Scientist: The surface this binder covers is a pair of helices and their neighboring loops, with exposed hydrophobic side chains among polar and charged ones. It belongs to a STAS/SEC14 domain-containing protein from Ramlibacter sp., and the binder is a helical minibinder of 69 residues.

The target sequence is: MDITMNAEPFRYSIERLGTHIEVRVTGNATLDEFVALIDAMAFETRKHRDRRALVNLLQVVNELKFTDHFQIGEEAARKLQNLDRLASIVPPDRITRTSEKVAQHKGMELRVFTDHAEALGWLIAV

The starting binder is: SEERIEEIEDDAFRRLFDHYKAGAHSRRTWRLLDELWERKGEDAVLIAAAAHFYIGIDMEEAVRGLLAQ

The two are predicted to dock like this:
Amino acid sequence: MDITMNAEPFRYSIERLGTHIEVRVTGNATLDEFVALIDAMAFETRKHRDRRALVNLLQVVNELKFTDHFQIGEEAARKLQNLDRLASIVPPDRITRTSEKVAQHKGMELRVFTDHAEALGWLIAV
Amino acid sequence: SEERIEEIEDDAFRRLFDHYKAGAHSRRTWRLLDELWERKGEDAVLIAAAAHFYIGIDMEEAVRGLLAQ
């Protein structure tokens, strides 16, 4: 029996911080919404020539499946190749390396972290 | 060794992704892989993949075996 749960709407903001952009994501995120976010990031980062992005997912609630992470990693690698580095920050209980491994297999510098300071350190290192 | 295990897991993961892209295996098998991941984590998925690719166990059989544990 399917039960449709009322969920927080998907929201994101993009803030430009000199060394990188920070994308803060909140609410219930579906696969399609993550793909739409990747599209928005691709547009924004090319428009402003951003090279480094941090995606803060600490406030995200999602029900992504294992195979959804294959698609996310592939979409990021295809659409965000203009970036030198992409860091994602996720809650420790939701960490998976699947999208990271897919993106890296496709040649993209994407890493997943559970700590903002660690992610930022890697992201902006020379 | 740990380095050898990581190499096997990375190769199994890569081959699993290639199969996903190619449309290999039934939709039911992929739903079982999603279930295995959700219930037992990413390591269990990699073990099932390694059993399939290196030992030749049918993918659905490998996944169901791990779900039963």

Colleague: The structures and outcomes we discuss are all computed predictions, plausible but unverified by measurement. Every substitution is in the binder, and each design is compared with the baseline, meaning the best design so far.

Scientist: Is F13N/Y20N bad news for binding?

Colleague: Yes, it's predicted to be very bad news. In the binder's first helix, F13 rests against target F70, T98, K101 and V102, while Y20 meets target T67 and F70 and hydrogen-bonds to Q71. With both asparagines, no reliable binding arrangement emerges. Small polar amides probably cannot replace the broad rings, though this design cannot apportion the blame.

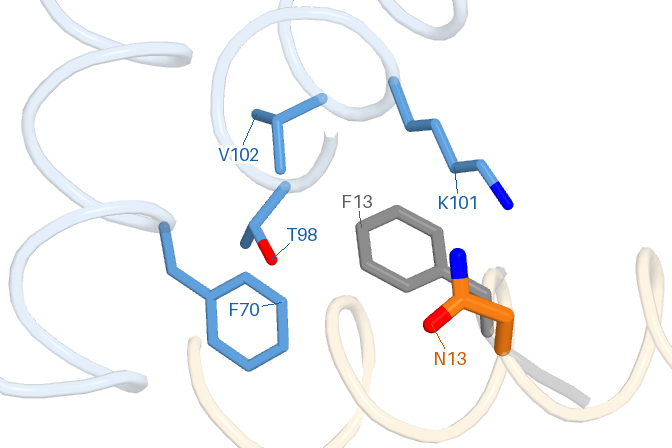
F13N overlaid on the earlier pose, with the old side chain gray, the new one orange, and target F70, T98, K101 and V102 blue. Throughout, dashed lines are the polar contacts of just the one model drawn; the description keeps to bonds found in a majority of the models.

Scientist: With F13L alone, would you call the binder stronger or weaker?

Colleague: Much weaker, by prediction. The binder again has no dependable placement, so there are no new contacts to read. Leucine is still hydrophobic, which suggests that the patch around target F70 and V102 needs the size and flat shape of phenylalanine too.

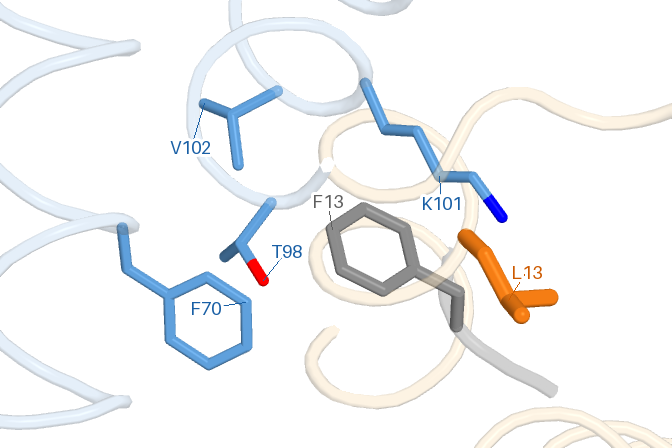
F13L overlaid on the earlier pose, beside target F70, T98, K101 and V102.

Scientist: Estimate whether R14P/W37F improves, impairs or maintains binding.

Colleague: It likely improves binding, and this becomes the baseline. P14 touches target H105 as arginine does, and F37, in the second helix, keeps tryptophan's contacts with target K65, F66, H69 and T96. Elsewhere, binder E9 gains target R97 and K101, and binder F13 gains R97, although binder Y20 loses its hydrogen bond. Proline may bend the first helix usefully, but neither substitution can take the credit alone.

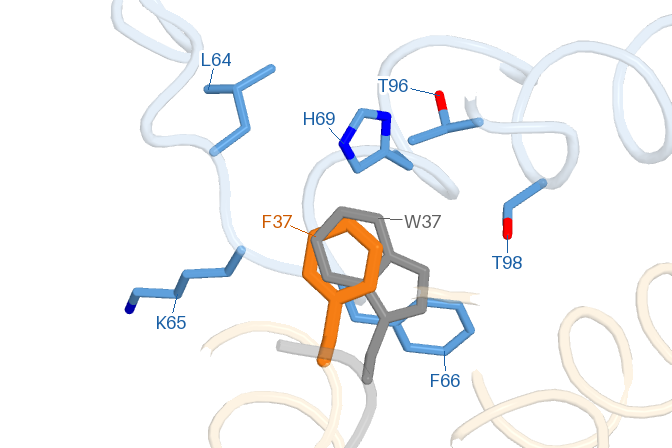
W37F among target L64, K65, F66, H69, T96 and T98.

Scientist: Does P14A sacrifice binding strength?

Colleague: Yes, predicted strength drops. Alanine still meets target H105, but the new contacts of binder E9 and F13 disappear. Alanine normally suits a helix better than proline, so I infer that proline's constrained backbone helps present these neighbors to target R97.

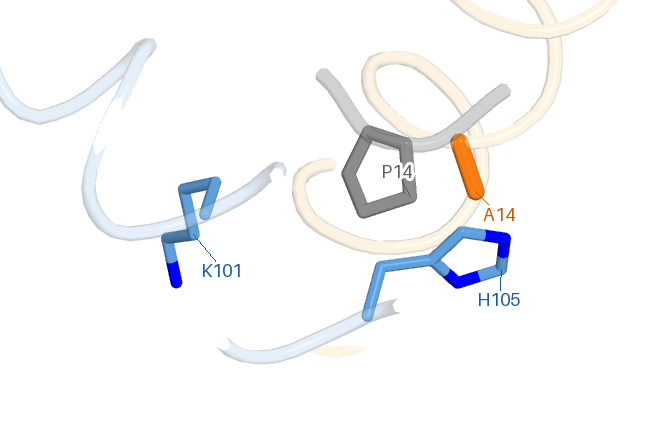
P14A beside target K101 and H105.

Scientist: What's the effect of F17Y on binding?

Colleague: Positive, in the predictions, and Y17 joins the baseline. This first-helix ring still lies against target F70, E74 and V102. It gives up target K106 and adds a hydrogen bond to E74. Tyrosine seems to suit a spot where hydrophobic surface borders a carboxylate that can accept its hydroxyl's hydrogen bond.

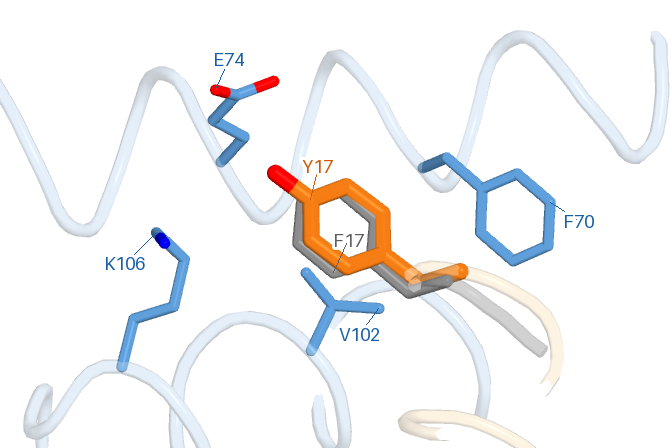
F17Y with target F70, E74, V102 and K106.

Scientist: Would D34S be bad news for binding?

Colleague: Yes, the computed result is far worse. From the binder's second helix, D34 touches target K65 and hydrogen-bonds to the backbone of F66 and T67, as well as to T67's side chain. With serine, the binder cannot be placed with confidence. A shorter, uncharged side chain probably cannot sustain that network.

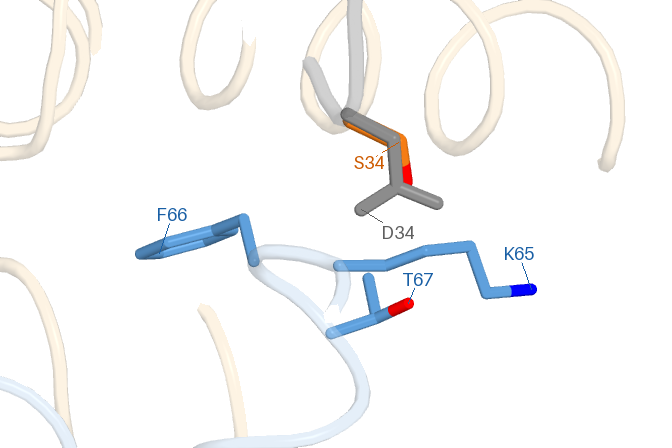
D34S overlaid on the earlier pose, near target K65, F66 and T67.

Scientist: Would D18T/K21Q make a stronger or weaker binder?

Colleague: Neither; predicted binding is comparable, and the baseline stays. In the first helix, D18 only grazes target H105, and threonine has no lasting contact. Binder K21's salt bridge to target E74 gives way to a glancing touch from glutamine, while binder W30 gains target T67. The salt bridge appears dispensable, at least in this combination.

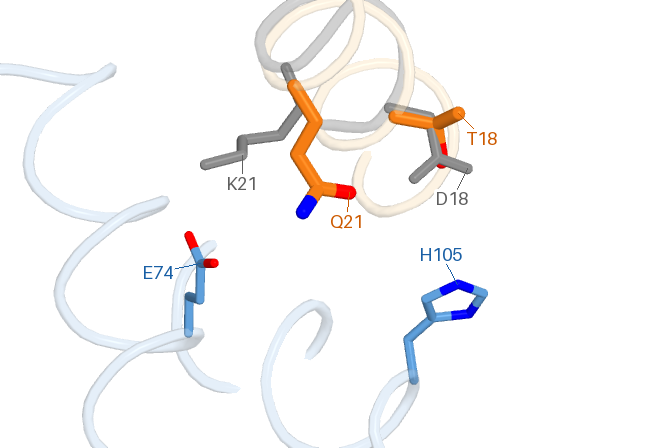
D18T/K21Q beside target E74 and H105.

Scientist: What's your estimate for E42W: is binding improved, impaired or maintained?

Colleague: Likely impaired, and severely. In the third helix, E42 hydrogen-bonds to the backbone of target R97 and T98 and to T98's side chain. Tryptophan lies against target F66, T96, R97 and T98 but makes none of those bonds, and binder L16 loses target F70. Bulk without polar pairing seems a poor match for this loop.

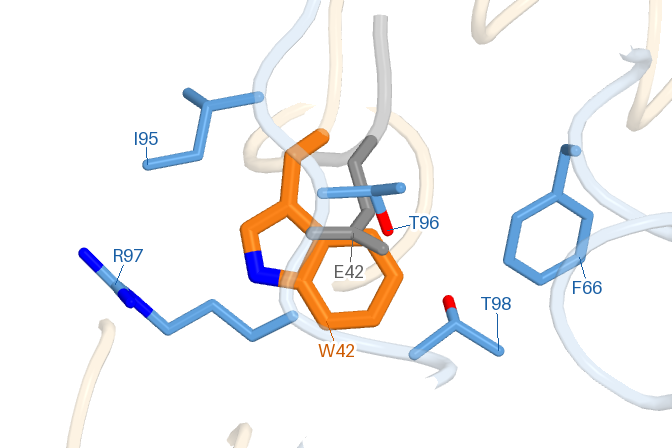
E42W among target F66, I95, T96, R97 and T98.

Scientist: Does L16I/F37Y cost binding strength?

Colleague: Yes, the modelled binding is weaker. I16, in the first helix, keeps leucine's contacts with target F66 and F70. Binder Y37 gains a hydrogen bond to target H69 but loses phenylalanine's contact with T96. Either the altered branching or the added hydroxyl could be responsible, and a new hydrogen bond evidently guarantees no gain.

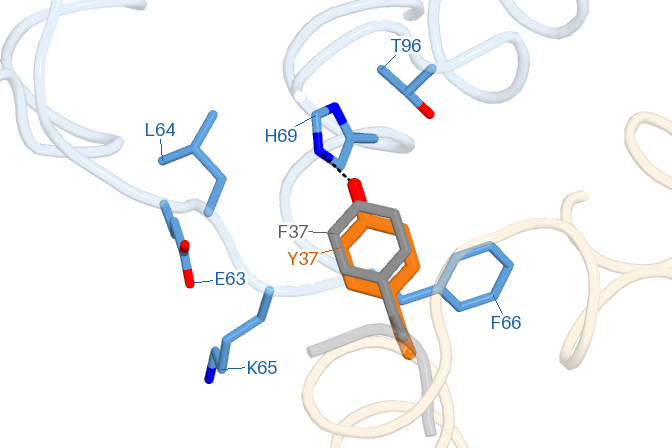
F37Y with target E63, L64, K65, F66, H69 and T96.

Scientist: How does E9K affect binding?

Colleague: Negatively, by prediction. Early in the first helix, E9 leans on target R97, whereas lysine finds no stable partner. Binder F13 also trades target F66 and R97 for F70 and V102. A positive charge is plausibly unwelcome beside that arginine.

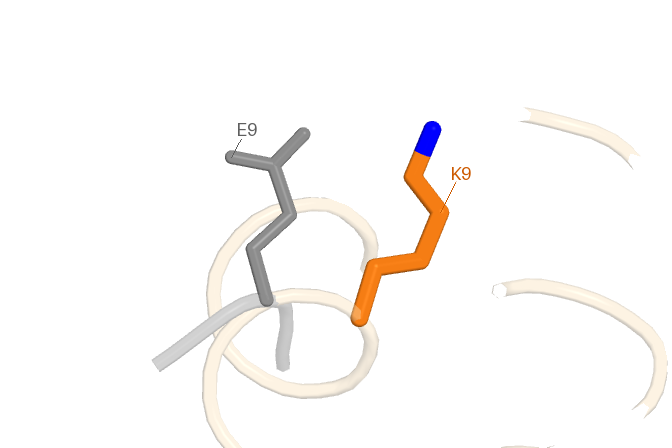
E9K, with the old binder overlaid on the new pose and no target residue near enough to draw.

Scientist: Is F37I bad news for the interaction?

Colleague: Yes, binding is expected to be far weaker. Isoleucine keeps target F66 and picks up I95, but loses K65, H69 and T96. Binder E9 and D43 gain salt bridges to target R97 without rescuing the design. A compact, branched side chain probably cannot span the surface that the ring covers.

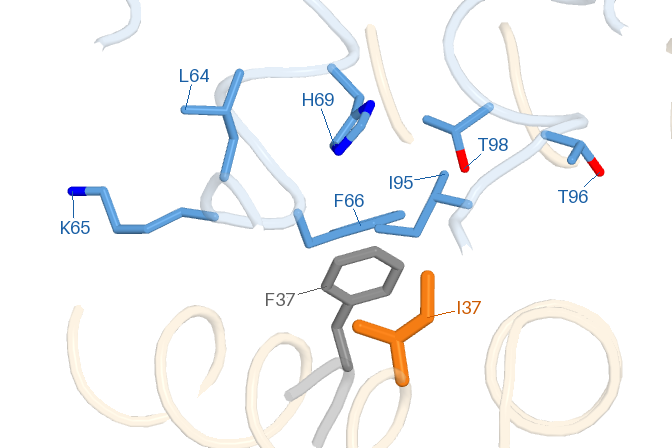
F37I among target L64, K65, F66, H69, I95, T96 and T98.

Scientist: If L16V is made, is the binder stronger or weaker?

Colleague: Weaker, as modelled. Valine still reaches target F66 and F70, but binder F13 loses target T98 and binder W30 loses target F70. Like isoleucine, valine branches next to the backbone, so leucine's shape may fit better against these rings.

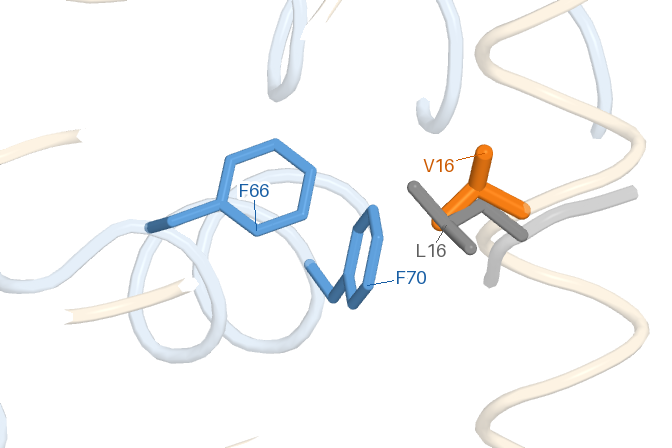
L16V beside target F66 and F70.

Scientist: Do you expect F37K to improve, impair or maintain binding?

Colleague: It likely impairs binding greatly. Lysine holds none of the ring's contacts with target K65, F66, H69 and T96, and binder F13 loses target T98. A flexible, charged chain offers no flat face for packing, and target K65 may repel it as well.

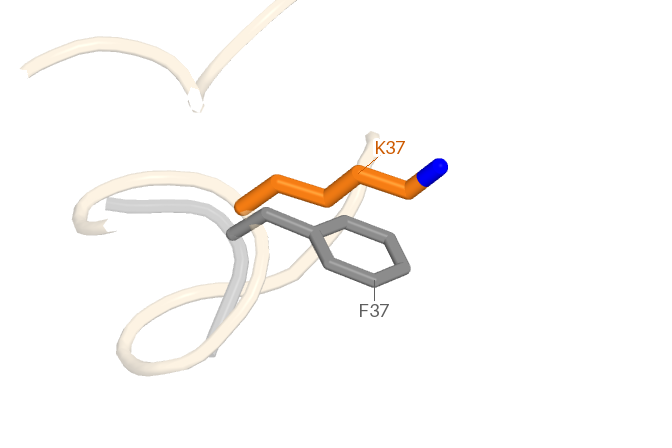
F37K, with the old binder overlaid on the new pose and no target residue in drawing range.

Scientist: Does V45L give up any binding strength?

Colleague: Yes, computed binding weakens. Both residues touch target F66 from the third helix, but with leucine, binder F13 loses its own contact with F66. The larger side chain may crowd the packing around that ring.

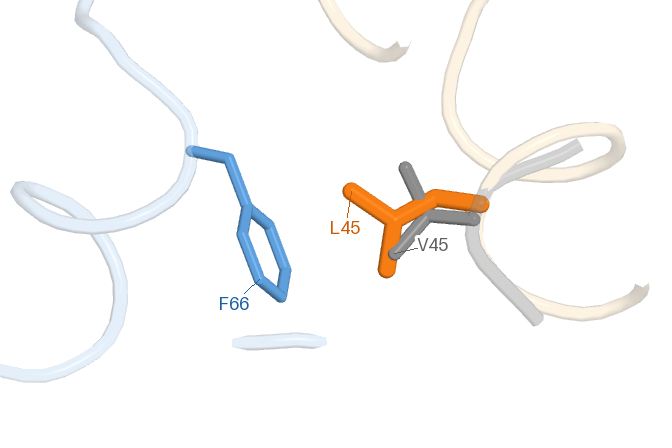
V45L beside target F66.

Scientist: What's your verdict on P14S?

Colleague: Negative, the predictions say. Serine only brushes target H105, which proline sits against, and binder F13 shifts from target F66 and R97 toward F70 and V102. Alanine also costs F13 that R97 contact, supporting the idea that proline positions this part of the helix.

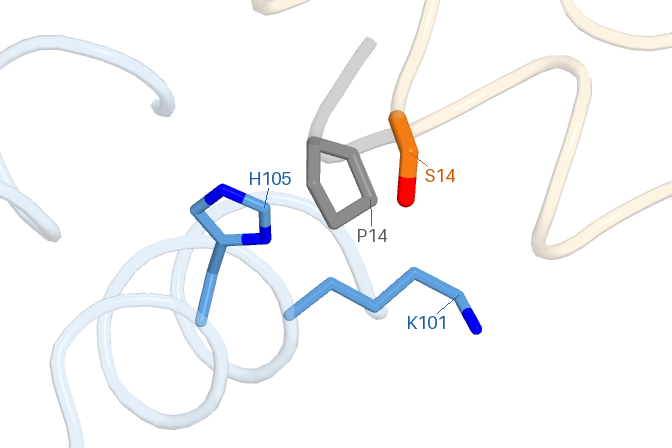
P14S near target K101 and H105.

Scientist: Does E42S spell bad news for binding?

Colleague: No, it's predicted to be good news, and S42 enters the baseline. Glutamate's hydrogen bonds to target R97 and T98 go, while serine touches T96 and hydrogen-bonds to it. Binder E6 also ends up near the like-charged target E100. Given tryptophan's result, a small polar residue may fit this loop more easily, though the contacts alone don't explain the gain.

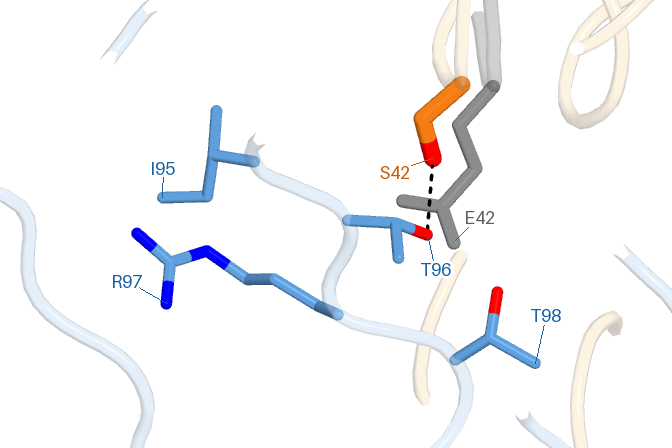
E42S with target I95, T96, R97 and T98.

Scientist: On this baseline, would E9K give a stronger or weaker binder?

Colleague: Far weaker, by prediction. Here binder E9 lies against both target R97 and K101, and lysine holds neither. Binder E6 also loses its salt bridge to K101, and binder D10 its packing there. Charge repulsion again seems plausible, with the disturbance now reaching the neighboring acidic residues.

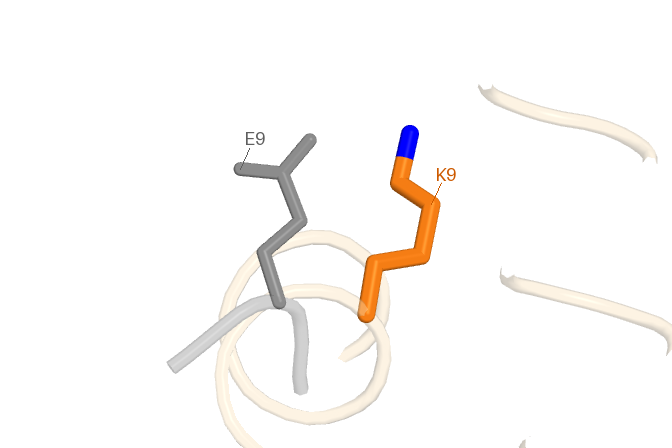
E9K, with the previous binder overlaid on the new pose and no target residue close enough to show.

Scientist: Estimate whether K21R improves, impairs or maintains binding.

Colleague: It likely maintains binding, so the baseline keeps lysine. Arginine forms the same salt bridge to target E74, and binder E6 is no longer close to target E100. Together with the glutamine design, this suggests a tolerant position.

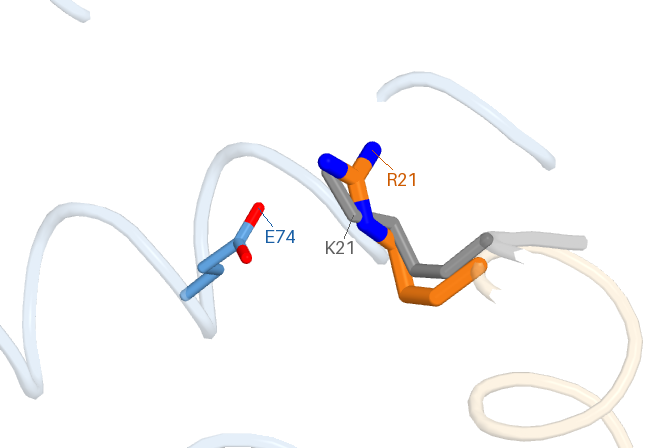
K21R beside target E74.

Scientist: Which design comes out best overall?

Colleague: The one carrying R14P/F17Y/W37F/E42S. It is predicted to bind far better than the start, and its interface is modelled with confidence.

Its sequence is: SEERIEEIEDDAFPRLYDHYKAGAHSRRTWRLLDELFERKGSDAVLIAAAAHFYIGIDMEEAVRGLLAQ

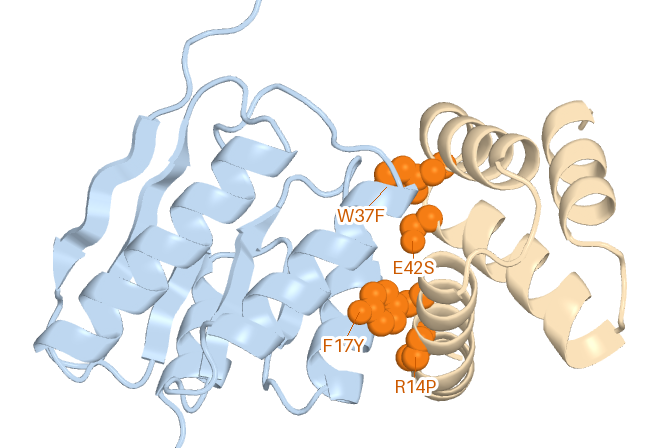
The whole final complex, with the target pale blue, the binder pale orange, and the side chains that differ from the start as orange spheres.

Scientist: So what does this target want from a binder?

Colleague: The predictions favor closely fitted hydrophobic packing around target F66 and F70. On the binder, that means phenylalanine at 13 and 37, leucine at 16 and valine at 45, with Y20 and W30 alongside. They also favor specific polar partners: aspartate at 34 for the backbone of target F66 and T67, tyrosine at 17 for target E74, and serine at 42 for target T96. In the first helix, they prefer glutamate at 9, facing target R97 and K101, and proline over alanine or serine at 14. Binder position 21 allows more freedom.

They disfavor lysine at binder positions 9 and 37, losing the ring at 13 or 37, shortening 34 to serine, branching near the backbone at 16, and extra bulk at 42 or 45. Even swaps between similar hydrophobic residues can weaken predicted binding, so match shape as carefully as chemistry.